# Reshaping an antibody interface with a YlxR family protein

The target is a YlxR family protein from Candidatus Fimimonas: MKNKIPQRMCVSCRNMFPKNQLVRLVATESGVKVDGTGKMSGRGVYLCKNRQCIQRAAKNKGFERAHGFAVTEQLQQELEKLIEK

The starting antibody Fv, with heavy (H:) and light (L:) chains each numbered sequentially, is: VH: DVQLQESGPSLVKPSQTLSLTCSVTGDSITSDLWSWIRKFPGNRLEYMGYVNYFGITFYNPSLKSRISITRDTSKNQYYLDLNSVTTEDTATYYCANLARNYWGQGTLVTVSA VL: DIVLTQSPATLSVTPGNSVSLSCRASQSVLSFVHWYQQKSHESPRLLIKAFGIRASGIPSRFSGSGSGTDFTLSINSVETEDFGMYFCQQGYSEPLTFGGGTKLEIK

All structures and binding outcomes here are computed predictions, and none comes from an experiment.

## Around target His67, Arg65 and Cys13

Problem: Give a verdict on H:Y53F: tighter, looser or the same predicted binding?

Solution: Much looser. H:Tyr53, in CDR-H2, rests against target Arg43 and His67 and hydrogen-bonds to the histidine. Phenylalanine lacks the hydroxyl, which may matter in this background, but the mutant cannot be placed reliably enough to tell.

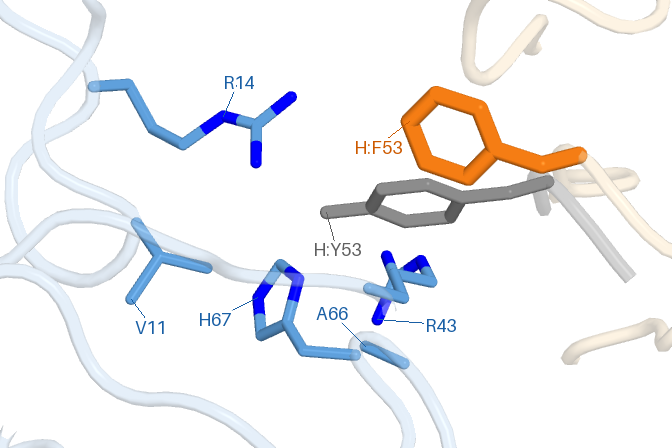
H:Y53F is overlaid on the incumbent's pose, with the old side chain gray, the new one orange, and target residues including Arg43 and His67 blue. Dashes in these pictures mark polar contacts in a single prediction; the text follows the consensus of the predictions, so the two can differ.

Problem: Do H:L33V and H:Y53F cost us anything in predicted binding?

Solution: Yes, a great deal. Besides removing the same hydroxyl, this mutant shortens H:Leu33, which touches target Ala66 from CDR-H1. Its pose is uncertain, and since H:Y53F is damaging alone, the valine's effect is unknown.

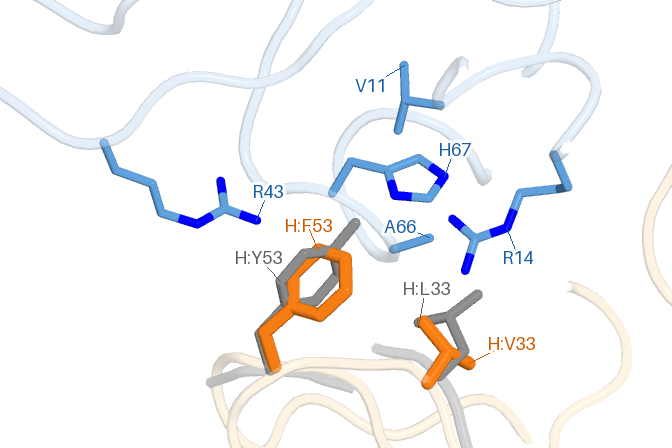
H:L33V and H:Y53F are overlaid on the incumbent's pose near target Arg43, Ala66 and His67.

Problem: Do H:F58Y and L:F32Y reduce modelled binding?

Solution: Yes, they reduce it. H:Tyr58 still lies against target Arg65. In CDR-L1, L:Tyr32 keeps the ring's contacts and adds hydrogen bonds to target Ser12 and the backbone of Gln52 and Cys53. Elsewhere, H:Tyr50 gains a bond to target Arg65, but H:Leu33 leaves Ala66 and H:Tyr53 loses its bond to His67. New hydrogen bonds need not improve the interface as a whole.

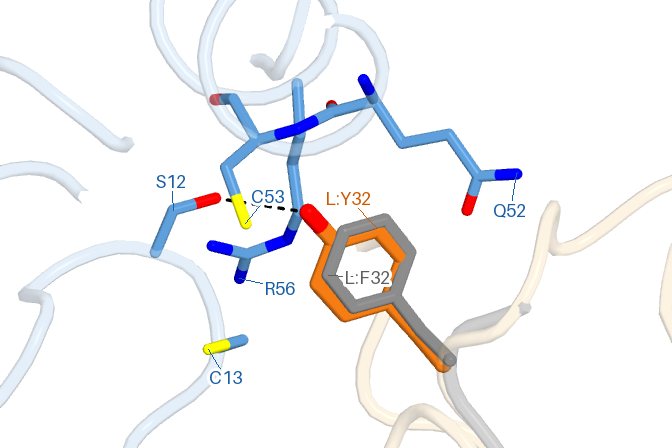
L:F32Y is shown with target Ser12, Cys13, Gln52, Cys53 and Arg56.

Problem: How does L:A50L change predicted affinity?

Solution: It probably lowers it sharply. L:Ala50, in CDR-L2, only grazes target Cys13 and Asn15. Leucine yields no dependable complex, perhaps because there is little room for a larger side chain.

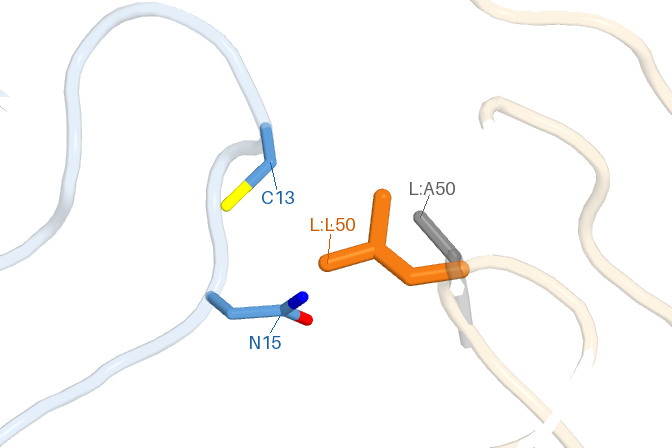
L:A50L is overlaid on the incumbent's pose beside target Cys13 and Asn15.

Problem: Is binding expected to be tighter, looser or the same with L:F32V?

Solution: Far looser. L:Phe32 nestles against target Cys13 and the helical residues Gln52, Cys53 and Arg56. The mutant's contacts are unresolved, but a short, branched valine is unlikely to cover the surface that a ring spans.

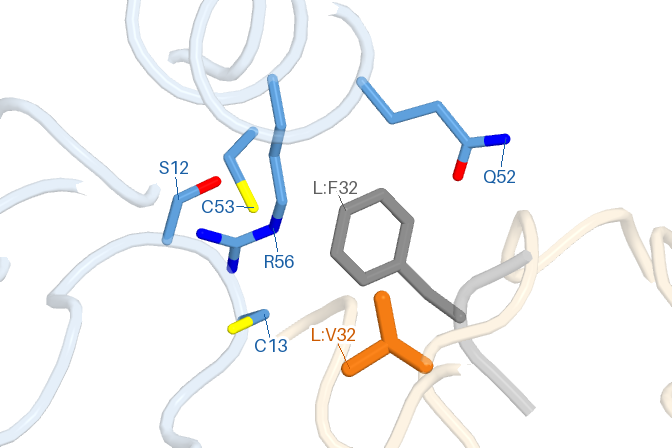
L:F32V is shown with target Cys13, Gln52, Cys53 and Arg56.

## The target helices at Ala66 and Gln52

Problem: Does H:Y50N cost any predicted binding?

Solution: Yes, much is lost. The CDR-H2 ring of H:Tyr50 covers target Ala66. A small, polar asparagine is probably a poor partner for that methyl group, although no trustworthy pose emerges to confirm this.

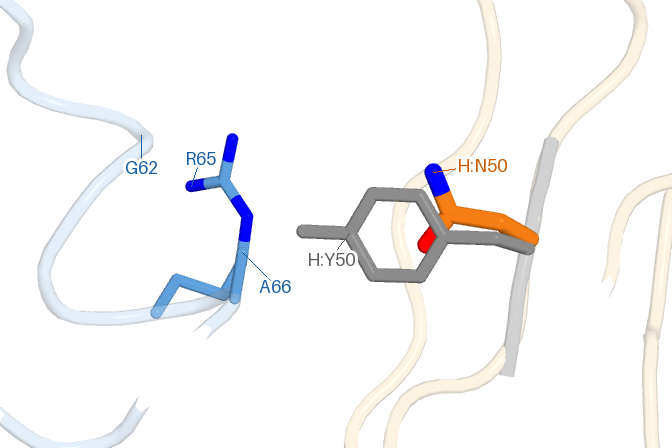
H:Y50N is overlaid on the incumbent's pose near target Gly62, Arg65 and Ala66.

Problem: Do H:Y50K, H:Y53D, L:L30Y and L:S93G reduce computed binding?

Solution: Yes, greatly. Charged side chains replace the rings facing target Ala66, Arg43 and His67. L:Leu30, against target Gln52 and Gln55, grows bulkier, while L:Ser93, near Asn60, loses its side chain. Lost ring packing is a plausible cause, but the new arrangement is uncertain and no substitution is isolated.

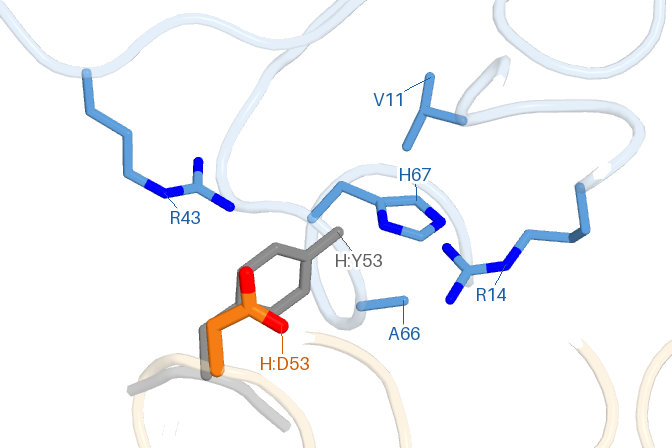
H:Y53D is overlaid on the incumbent's pose near target Arg14, Arg43 and His67.

Problem: How do L:S31R and L:Y92F change expected affinity?

Solution: They probably lower it substantially. L:Ser31 hydrogen-bonds to target Gln52 through both side chain and backbone. L:Tyr92, in CDR-L3, leans on target Arg56 and bonds to it through its own backbone. Arginine may be too large to replace serine, but without a reliable structure either substitution could be responsible.

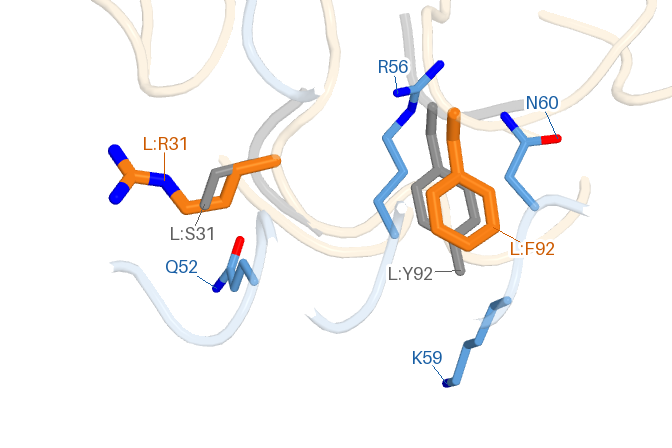
L:S31R and L:Y92F are shown with target Gln52, Arg56, Lys59 and Asn60.

Problem: Give a verdict on L:L30F: tighter, looser or the same modelled binding?

Solution: About the same. Leucine touches target Gln52 and Gln55, whereas phenylalanine keeps only Gln52, suggesting that the Gln55 contact is dispensable. The starting design remains the incumbent.

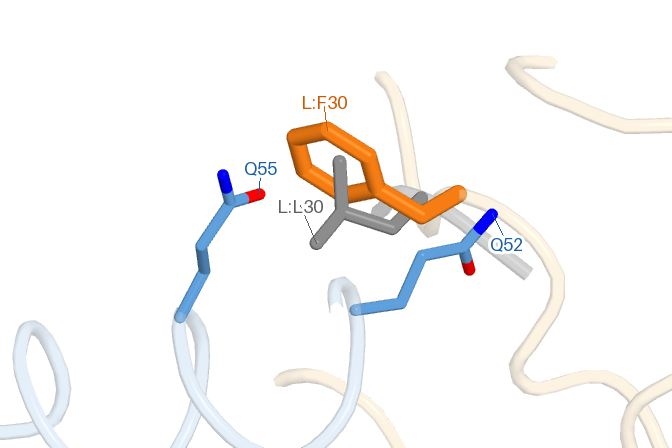
L:L30F is shown with target Gln52 and Gln55.

## Around target Arg14 and Arg43

Problem: Does H:A99E cost us anything in predicted binding?

Solution: No, it gains binding, and this mutant becomes the incumbent. H:Ala99, in CDR-H3, touches Met9 and Arg14 on the target's strands. Glutamate keeps only the Arg14 contact, and H:Tyr53 loses its hydrogen bond to target His67. A negative charge beside arginine may explain the gain, although no salt bridge appears between them here.

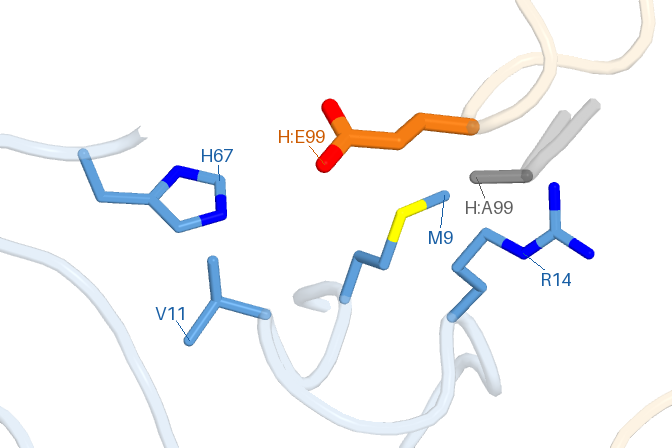
H:A99E is shown with target Met9, Val11, Arg14 and His67.

Problem: Do H:Y53L and L:I53V reduce modelled binding?

Solution: No, they increase it, and both join the incumbent. H:Leu53 preserves the contact with target Arg43, and L:Val53, in CDR-L2, preserves that with Asn15, so the contacts do not explain the gain. With the bond to target His67 already gone, H:Tyr53 may be easier to replace than in the starting design.

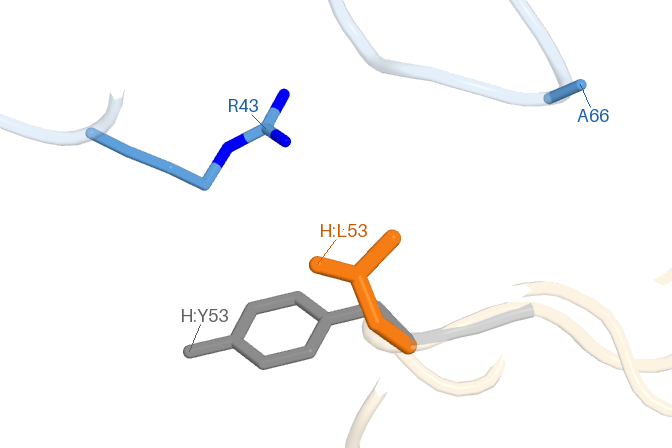
H:Y53L is shown with target Arg43 and Ala66.

Problem: How do H:Y50E and H:F54Y change computed affinity?

Solution: They probably lower it steeply. H:Tyr50 covers target Ala66 and bonds to its backbone, whereas glutamate merely brushes Arg65. H:Tyr54 trades packing against target Arg43 for a hydrogen bond, and H:Leu53 loses that arginine too. Light-chain contacts also shift, and H:Glu99 gains a salt bridge to target Arg14. The lost CDR-H2 packing may outweigh such gains.

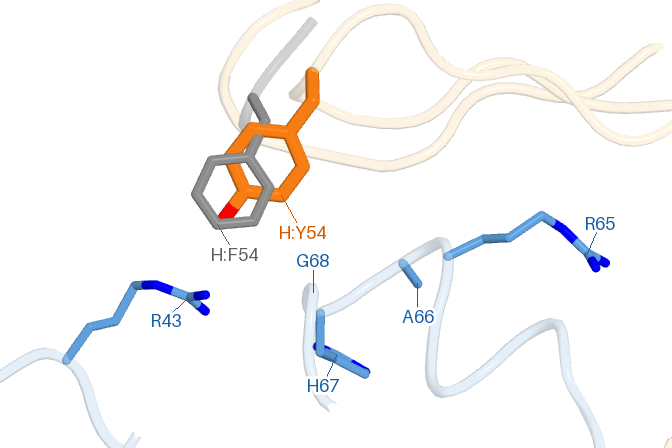
H:F54Y is shown with target Arg43, Arg65, Ala66 and His67.

## CDR-L3 and the surrounding loops

Problem: Is predicted binding tighter, looser or the same with H:L98F, L:L30Q, L:F51H and L:S93D?

Solution: Much looser. H:Phe98 retains the backbone bond to target Arg14, L:Gln30 still meets Gln52, and L:Asp93 still skims Asn60. L:His51 keeps target Cys13, Gln52 and Cys53 but gives up Asn50, while L:Ser31 loses its backbone bond to Gln52. These losses suggest a poorer light-chain fit without singling out one substitution.

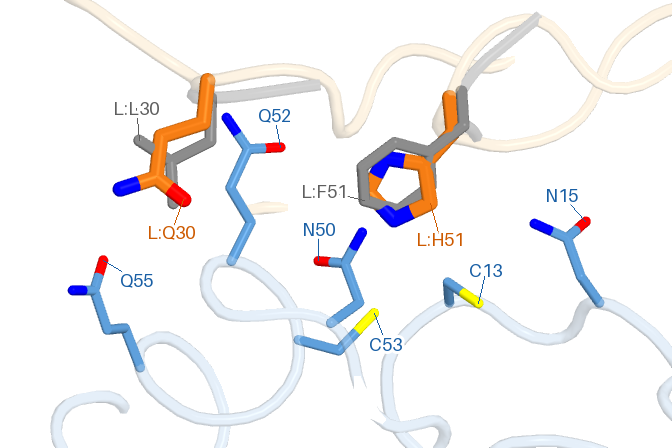
L:F51H and L:L30Q are shown with target Cys13, Asn50, Gln52 and Cys53.

Problem: Do H:E99S and L:S93Q cost any expected binding?

Solution: Yes, the loss is large. Serine removes the negative charge beside target Arg14, and glutamine lengthens a side chain that scarcely reaches Asn60. The earlier benefit of H:Glu99 makes its removal the likelier cause, but this mutant has no convincing pose to inspect.

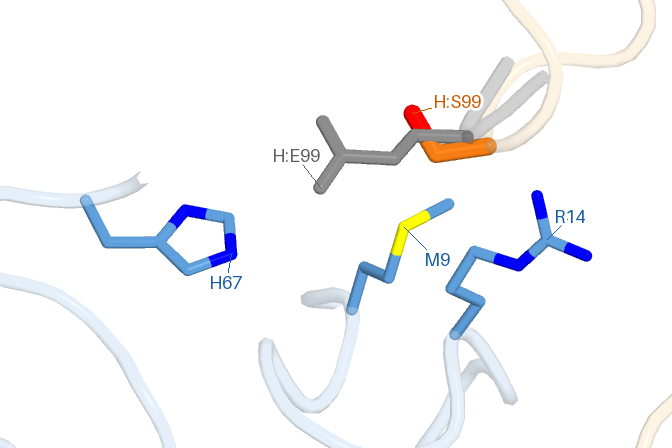
H:E99S is overlaid on the incumbent's pose near target Met9, Arg14 and His67.

Problem: Do H:F58V, L:S31D, L:F32R and L:K49R reduce predicted binding?

Solution: Yes, severely. They replace the ring on target Arg65, the serine bonded to Gln52, the ring between Cys13 and Arg56, and a framework lysine that touches Asn15 and bonds to the Arg14 backbone. L:Arg32 might repel target Arg56, but the complex is too uncertain to apportion blame.

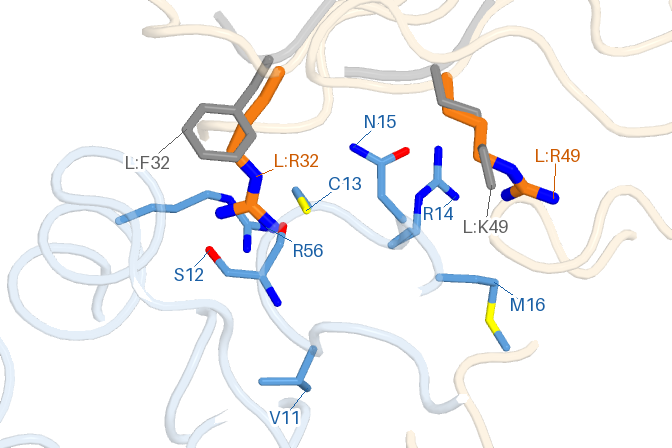
L:F32R and L:K49R are overlaid on the incumbent's pose near target Cys13, Arg14, Asn15 and Arg56.

Problem: How do H:I56V, H:F58Y, L:S93D and L:L96F change modelled affinity?

Solution: They probably raise it, and all are kept. H:Val56 and H:Tyr58 lie against target Arg65 like their predecessors, and L:Asp93 stays in marginal contact with Asn60. L:Phe96 just reaches target Arg56, whereas leucine has no steady contact. These small differences leave the gain unexplained. H:F58Y and L:S93D also occur in poorer mutants, so a combination's result is no verdict on each member.

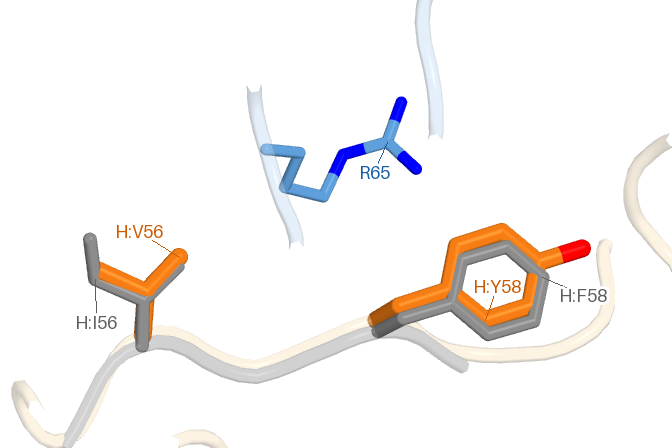
H:F58Y and H:I56V are shown with target Arg65.

## The whole interface

The best design carries H:Y53L, H:I56V, H:F58Y, H:A99E, L:I53V, L:S93D and L:L96F. It has a confidently modelled interface and is predicted to bind far better than the starting design.

Its sequence is: VH: DVQLQESGPSLVKPSQTLSLTCSVTGDSITSDLWSWIRKFPGNRLEYMGYVNLFGVTYYNPSLKSRISITRDTSKNQYYLDLNSVTTEDTATYYCANLERNYWGQGTLVTVSA VL: DIVLTQSPATLSVTPGNSVSLSCRASQSVLSFVHWYQQKSHESPRLLIKAFGVRASGIPSRFSGSGSGTDFTLSINSVETEDFGMYFCQQGYDEPFTFGGGTKLEIK

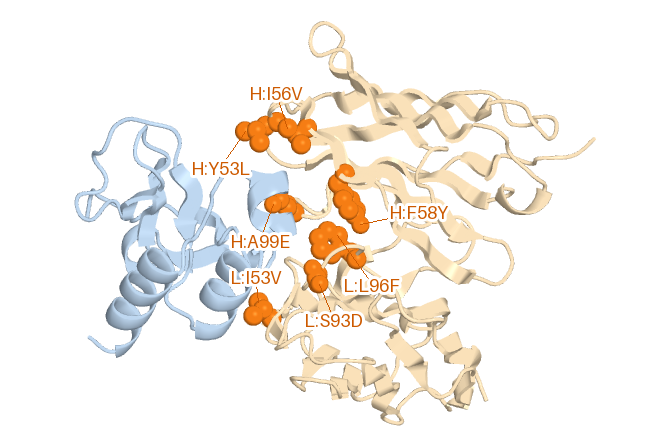
The final complex shows the target in pale blue and the binder in pale orange, with side chains that differ from the start as orange spheres.

On the light chain, the predictions favor phenylalanines at L:32 and L:51 over target Cys13, Gln52 and Cys53, with a small alanine at L:50 and a hydrogen-bonding serine at L:31. The backbones of L:Gly91 and L:Tyr92 hold target Arg56, and L:Glu94 forms a salt bridge with Arg65.

On the heavy chain, they favor glutamate at H:99 beside target Arg14, the only gain traced to a single substitution, and tyrosine at H:50 over Ala66. H:Asn52 bonds to the neighboring target backbone. Nonpolar H:Leu53 and H:Phe54 meet target Arg43, while H:Val56 and H:Tyr58 meet Arg65, so this target's arginines offer packing surfaces as well as charges.

The predictions argue against shrinking L:Phe32, enlarging L:Ala50 or replacing the H:Tyr50 ring with a small polar or charged side chain. They also discourage giving up established packing for extra hydrogen bonds. L:30 accepts either leucine or phenylalanine, while the best choice at H:53 may depend on the rest of the design.